# Nanobody substitutions at the surface of a BrnT family toxin

The target is a bacterial toxin of the BrnT family.

Target sequence: MAGELDWEAALVWVDDRFEYNETRMIALAPKTEILYYVAFVDRGDVRRIISLRRANRREVKHYVENL

Starting nanobody (VHH): DVQLVESGGGLVQPGGSLRLSCAYSGSIRAILIMDWYRQAPGKERELVAGILFGTTNYADSTNYADSVKGRFTISRDSAKNTVYLQMNSLKPEDTAVYYCNAFYLRRGGAGPYWGQGTQVTVSS

Co-folded model of the target and the binder:
């Protein structure tokens, strides 16, 4: 599922809402005709998905306006 | 290029109905959101209704301004590349130019685009 996301077209930033033990990242990334909100961490060569959901309306507008 | 063309406006009596259409065309990867806005003379443009496009696994998600909730319905027909605004129980205060506004994916970028507008006049 996450491997089918278009990471090259993703908008990515650091998740600084909390103090985490490791750097957590947020992405808005498309898959086919849907934009997804993805929380993840990179550990070496491995990307671990913490959560994945459909982007909401506000997040879609943010994505389009900031590409 | 992407183009949006609004149609379906006109003169209608209070209590009447109209259906606006927003036809979209051009180099479009995917529509993500289509919004309807309106602007009355001397007023700022305001959001009326919006649709977040779904898929087989996700239903379309719609939203409405409080002033039109229960009277207006936004919908789409993907086969016709068109988004509709069904406006029922029209009131004089609904008089405005109505615009559609798209948020979409395209090769090499994305952006909001606006149509030219269609006039709706509700008057006795």
């Amino acid at each position: 599922m996450a491997g089918e996301l278009d990471w090259e077209a993703a908008l990515v930033w650091v998740d600084d809402r909390f103090e985490y033990n490791e750097t957590r990242m947020i992405a808005l990334a498309p898959k086919t005709e849907i934009l997804y909100y993805v929380a993840f961490v990179d550990r070496g060569d491995v990307r671990r998905i913490i959560s994945l959901r459909r982007a909401n309306r506000r997040e879609v507008k943010h994505y389009v306006e900031n590409l | 290029d992407v183009q949006l063309v609004e149609s379906g406006g006109g003169l209608v009596q209070p209590g009447g109905s109209l259906r606006l259409s927003c036809a979209y065309s051009g180099s479009i990867r995917a529509i993500l959101i289509m919004d309807w806005y309106r602007q009355a003379p001397g007023k700022e443009r305001e959001l009326v209704a919006g649709i977040l496009f779904g898929t087989t696994n996700y239903a379309d998600s719609t939203n409405y301004a409080d002033s039109v909730k229960g009277r207006f319905t936004i919908s789409r027909d993907s086969a016709k590349n068109t988004v509709y605004l069904q406006m029922n129980s029209l009131k004089p205060e609904d008089t405005a130019v109505y615009y559609c506004n798209a948020f979409y994916l395209r090769r090499g970028g994305a952006g909001p685009y606006w149509g030219q507008g269609t006039q709706v006049t509700v008057s006795s």

The site spans a target helix (R57 to E65), strands bearing I34, Y36 and R54, and adjoining loops. Both chains are numbered sequentially, without an antibody numbering scheme. All structures and effects described here are computed predictions for the interface, not measurements. Every substitution is in the nanobody, and each variant is built on and compared with the template, the best design up to that point.

## CDR1 and CDR3 at the target helix

The first variant combines I33->L and P112->S. In CDR1, I33 packs against target R57, V60 and K61, while P112 in CDR3 only grazes target V64. Predicted affinity increases greatly, and this variant becomes the template. Both new residues keep the old partners. Elsewhere, binder L32 reaches target Y63 and binder Y37 hydrogen-bonds to target K61, although CDR2 loses contacts with target I34 and R54. The nanobody may sit better against the helix, but the two substitutions' contributions cannot be separated.

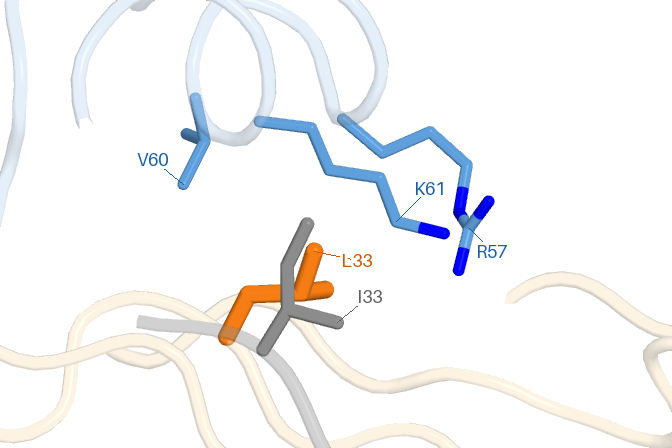
I33->L beside target R57, V60 and K61, with the old side chain in gray, the new one in orange and target residues in blue. The close-ups each come from a single predicted structure, whose polar contacts are dashed; the text follows the consensus of the predictions, so the two can differ.

L33->D, D35->W and G111->W are introduced together. L33 lies against the helix, D35 forms salt bridges with target R57 and K61, and G111 is marginally near target V64. The variant is expected to be a much weaker binder, with no reliable pose. Losing both a nonpolar contact and the salt bridges, while adding bulky rings, is a plausible cause.

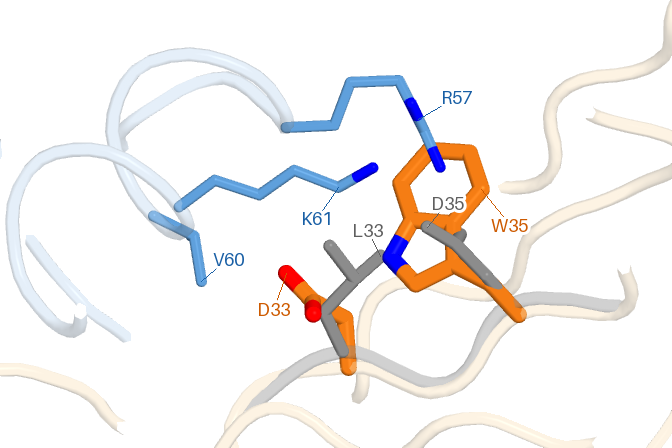
L33->D and D35->W, laid onto the template's pose, near target R57, V60 and K61.

R29->K alters a CDR1 residue with no stable target contact in the template, and the accompanying A110->F alters a CDR3 residue resting on target V64. This pair underperforms severely in silico, and the nanobody cannot be placed with confidence. Since lysine preserves the charge, crowding by phenylalanine is the likelier explanation, though it is not tested alone.

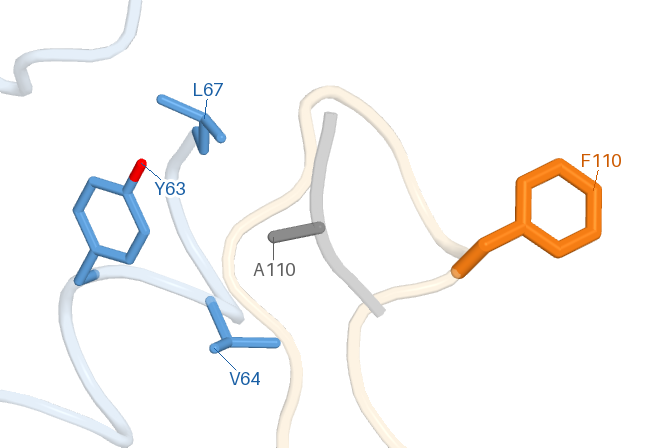
A110->F, superimposed on the template's pose, with target Y63, V64 and L67.

## CDR2 and the contacts on either side

L52->I changes a CDR2 side chain that touches target N56. Predicted affinity is essentially unchanged, so leucine stays. Isoleucine keeps that contact and adds one with target R57, suggesting that either isomer fills the space adequately.

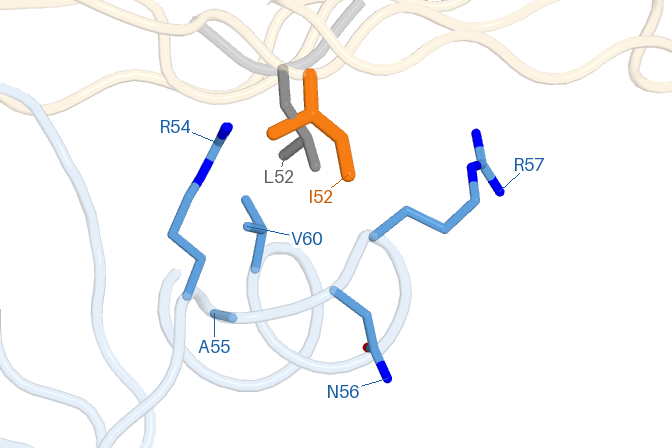
L52->I beside target R54, A55, N56, R57 and V60.

The next variant carries A30->S, T55->D and F103->Y. A30 sits against target E33, T55 has no consistent partner, and F103 in CDR3 covers target K61 and V64. Predicted affinity is higher, and all three substitutions enter the template. Y103 retains the ring's packing and adds a hydrogen bond to target E65, S30 stays on target E33, and D55 meets target I34. Binder Y58 now lies against target Y36 and R54, and binder A59 regains its backbone hydrogen bond to R54, while binder L32 leaves target Y63. The gain may reflect this broader CDR2 engagement, but no single substitution can be credited.

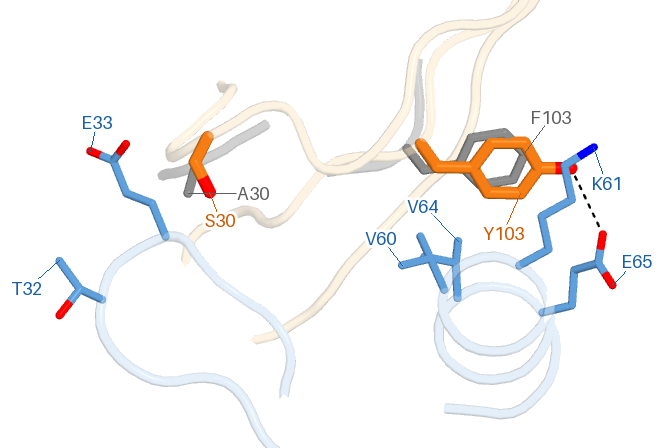
F103->Y and A30->S with target T32, E33, V60, K61, V64 and E65.

G54->E, Y103->R and A110->F are then combined. G54 skirts target I34 and R54, Y103 contacts target K61, V64 and E65, and A110 now rests on both target Y63 and V64. Predicted affinity decreases sharply, and no dependable pose emerges. Arginine would bring positive charge close to target K61, and the other substitutions add bulk where space may be limited.

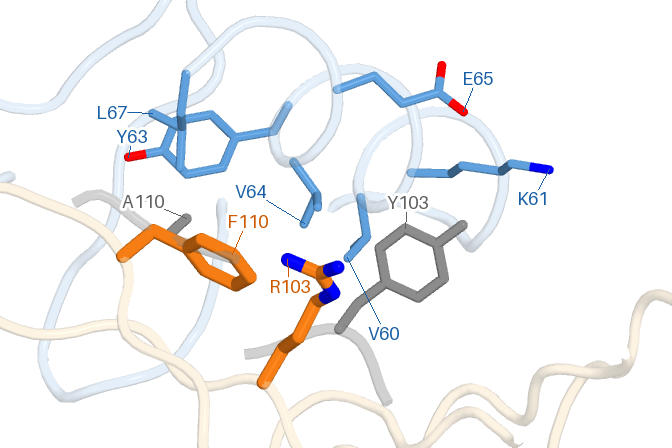
A110->F and Y103->R near target V60, K61, Y63, V64, E65 and L67.

D35->Y and A110->W place aromatic rings at the position paired with target R57 and K61 and at the one facing target Y63 and V64. The variant falls far below the template in predicted affinity and lacks a credible pose. Tyrosine cannot form aspartate's salt bridges, and tryptophan may not fit against the helix.

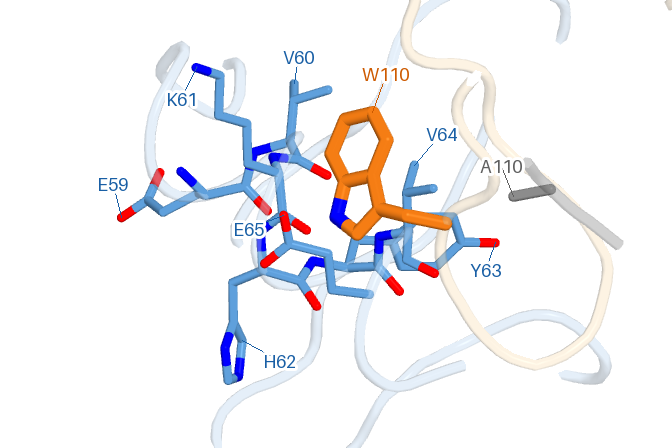
A110->W, laid onto the template's pose, beside target residues E59 to E65.

T56->E changes a CDR2 residue that makes no persistent target contact. It outperforms the template in silico and is carried forward. E56 also has no steady partner, but binder D55 and N57 now hydrogen-bond to target Y36, and binder S30 to the backbone of target E33. The effect appears indirect, perhaps arising from loop conformation or from longer-range attraction to the arginine-rich site.

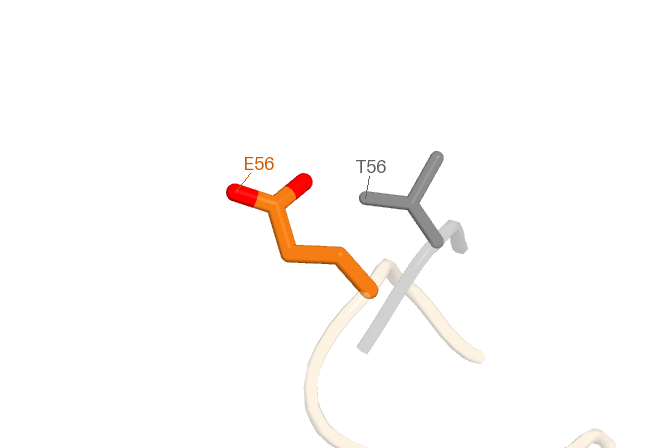
T56->E, with no target residue close enough to be drawn.

## Around target R57 and K61

L33->G and Y103->V shorten two side chains on the helix: L33 now touches target R57 and K61, and Y103 touches target K61, V64 and E65. Predicted affinity is much lower, and the pose is unresolved. Glycine removes a side chain altogether and valine has little reach, so the pair probably leaves the helix poorly covered.

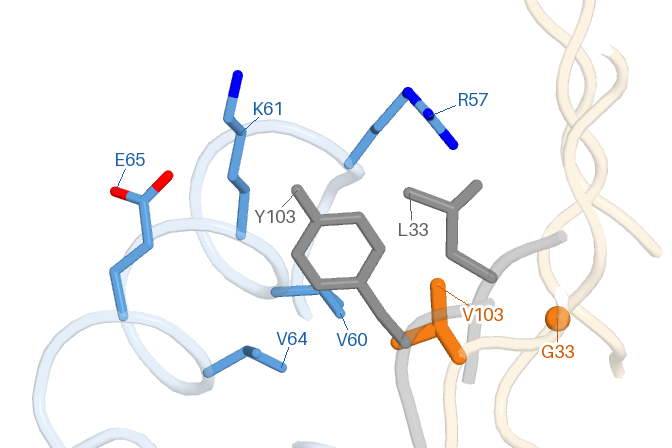
Y103->V and L33->G near target R57, V60, K61, V64 and E65.

Y103->Q alone replaces the ring that lies over target K61 and V64 and hydrogen-bonds to target E65. The variant performs comparably in silico, and the template keeps tyrosine. Glutamine packs against target V60 and K61 without the E65 bond, implying that neither this bond nor an aromatic ring is essential.

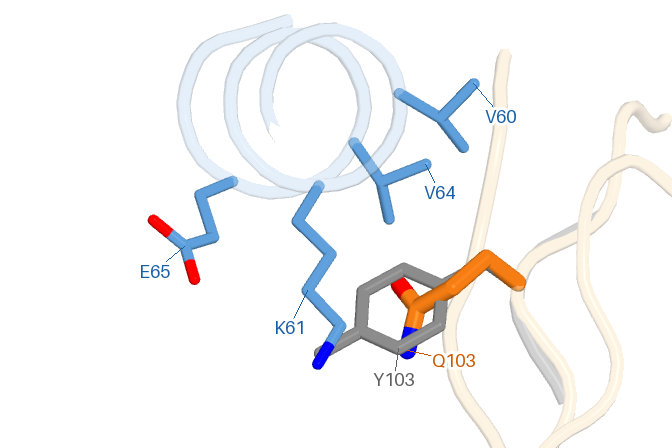
Y103->Q with target V60, K61, V64 and E65.

D35->Y, now by itself, replaces the carboxylate paired with target R57 and K61. Predicted affinity drops steeply, with no trustworthy pose. This substitution is therefore enough to account for the earlier result with A110->W, which reveals little about tryptophan itself. A compact, negatively charged side chain appears well matched to these basic target residues.

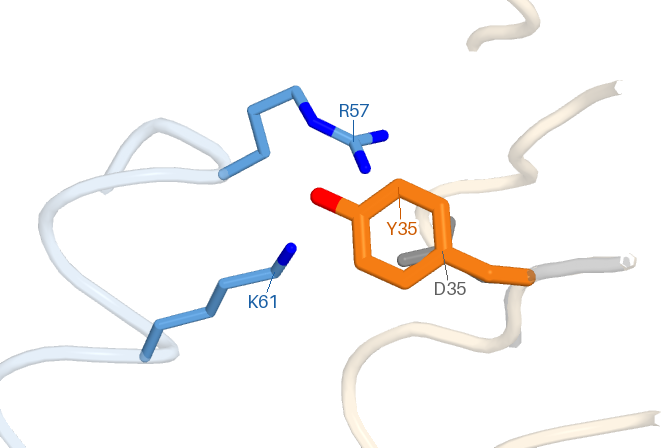
D35->Y, superimposed on the template's pose, beside target R57 and K61.

## The target strands and neighboring surfaces

F53->L, A59->Y and G109->L are made together. F53 brushes target I34 and R54, A59 makes a backbone hydrogen bond to target R54, and G109 is just within reach of target L67. The variant is expected to be a far weaker binder. L53 and Y59 preserve the old contacts, and L109 has no stable partner. However, the hydrogen bonds from binder S30 to target E33 and from binder D55 and N57 to target Y36 disappear, which suggests a subtle shift of the loops.

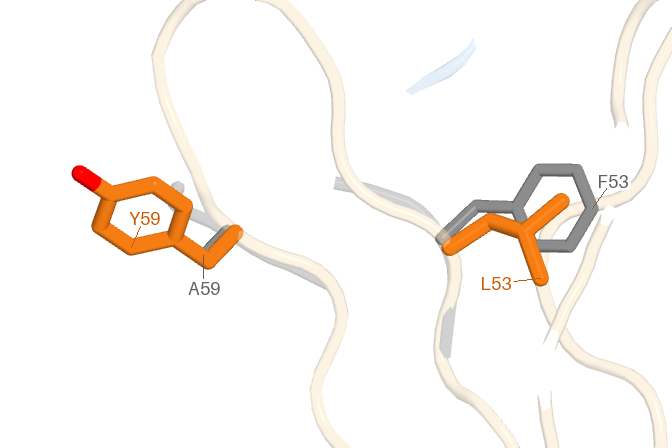
F53->L and A59->Y, with no target residue near enough to be shown.

G50->E, G54->L and A110->P alter a glycine at the fringe of target R57, another near target I34 and R54, and the alanine on target Y63 and V64. Predicted affinity decreases greatly, even though E50 forms salt bridges with target R57 and K61 and P110 extends to target L67. L54 remains peripheral. Binder D35 loses its bridge to R57, S30 its hydrogen bond, and L32 its contact with target I34. E50 may compete with D35, or replacing the glycines and adding proline may strain the backbone.

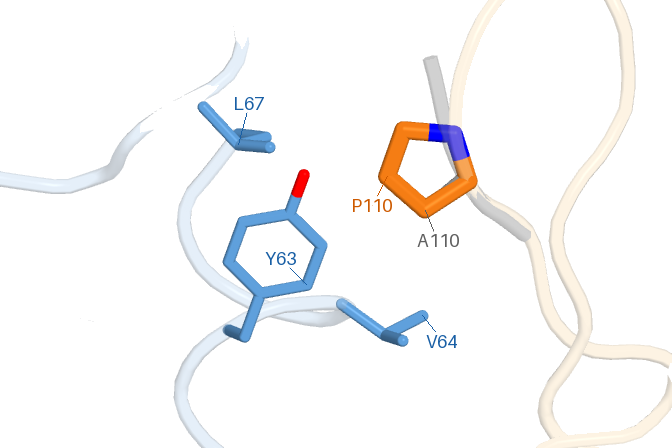
A110->P beside target Y63, V64 and L67.

N57->I replaces a CDR2 hydrogen-bond partner of target Y36. Predicted affinity holds about level, and asparagine is retained. Isoleucine touches target M1 instead, so either the hydrogen bond contributes little or the new packing offsets its loss.

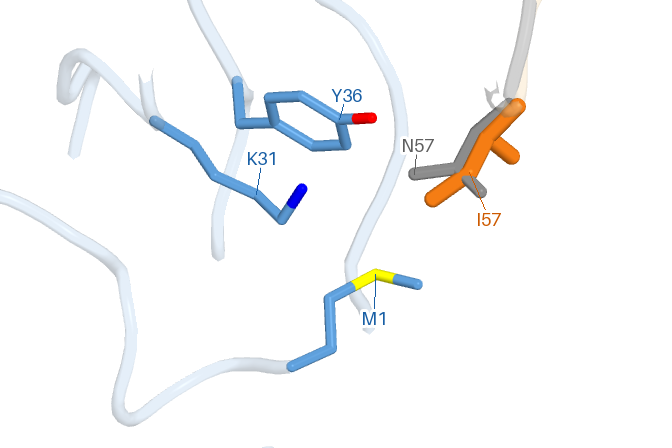
N57->I with target M1, K31 and Y36.

Another variant joins S30->G, G54->T and D55->E. S30 packs and hydrogen-bonds at target E33, G54 borders target I34 and R54, and D55 contacts target I34 and Y36. It underperforms in silico. E55 keeps aspartate's interactions and T54 stays marginal, but G30 hardly reaches E33. Binder L105 gains contact with target E33, whereas binder L52 loses target R54, and binder N57 and Y58 lose target Y36. Looser contact along the strands may explain the decline.

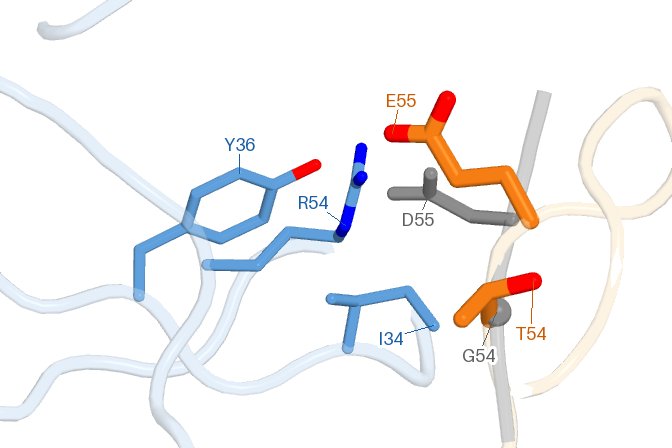
D55->E and G54->T near target I34, Y36 and R54.

## Side chains facing the helix and its approach

S30->N, L33->E and L52->R change the residues contacting target E33, target R57 and K61, and target R54 and N56, respectively. Predicted affinity is far lower, and the nanobody adopts a different pose. N30 has no steady partner, binder E33 pairs with target R17, and binder R52 lies against the like-charged target R53. Charging two nonpolar contact positions probably disfavors the original arrangement.

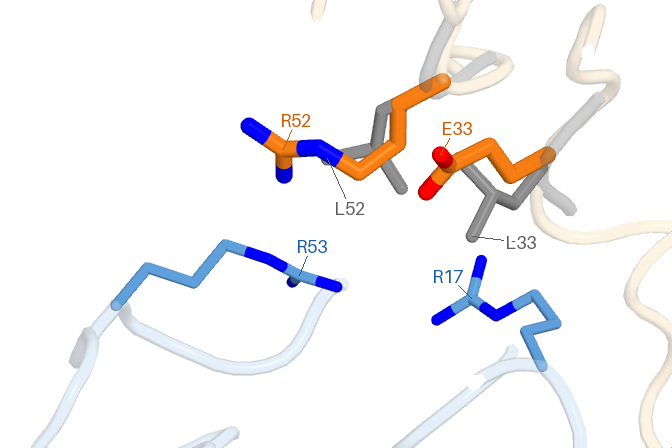
L52->R and L33->E with target R17 and R53, the old binder being laid onto the new pose.

Y103->L replaces the tyrosine on target K61, V64 and E65 with an aliphatic residue. Predicted affinity shows no clear change, and tyrosine remains. Leucine covers target V60, K61 and V64, while the E65 hydrogen bond and binder A110's contact with V64 are lost. As with glutamine, a moderately long uncharged side chain seems sufficient.

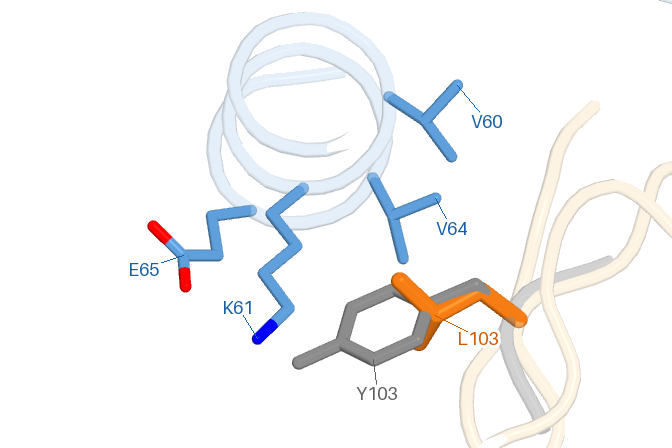
Y103->L beside target V60, K61, V64 and E65.

## The complex as a whole

The best design overall is the template established by T56->E, which also carries A30->S, I33->L, T55->D, F103->Y and P112->S. Its modelled interface is confident, and it is expected to be a much stronger binder than the starting nanobody.

Final sequence: DVQLVESGGGLVQPGGSLRLSCAYSGSIRSILLMDWYRQAPGKERELVAGILFGDENYADSTNYADSVKGRFTISRDSAKNTVYLQMNSLKPEDTAVYYCNAYYLRRGGAGSYWGQGTQVTVSS

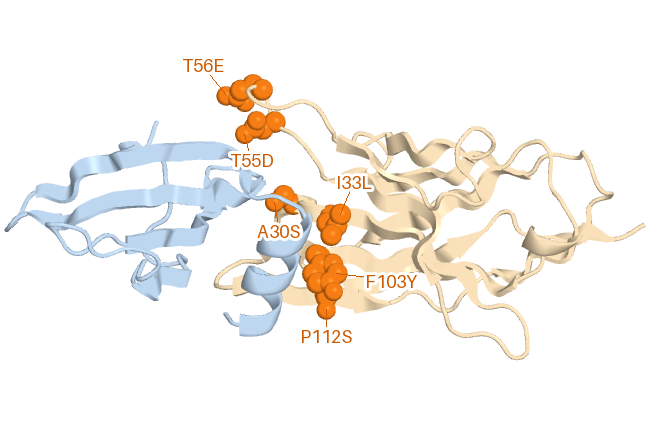
The final complex, with the target in pale blue, the nanobody in pale orange and side chains that differ from the start as orange spheres.

The predictions favor a binder that engages the target's helix and strands together. The clearest preference is for aspartate at binder position 35, paired with target R57 and K61. Beside it, they favor leucine at 33 and an uncharged side chain at 103 long enough to cover target K61, with tyrosine, glutamine and leucine performing similarly. Alanine at 110 fits against target Y63 and V64.

Toward the strands, the favored design has leucine or isoleucine at binder position 52, aspartate at 55 against target I34 and Y36, and Y58 and A59 along target R54. Glutamate at 56 appears to help indirectly, position 57 accepts asparagine or isoleucine, and serine at 30 hydrogen-bonds to the backbone of target E33.

The predictions argue most directly against replacing D35 with an aromatic residue. They also disfavor variants with charge or glycine at 33, arginine at 52, arginine or valine at 103, larger residues at 110, or replacements for G50 and G54, although each of these appears only alongside other substitutions.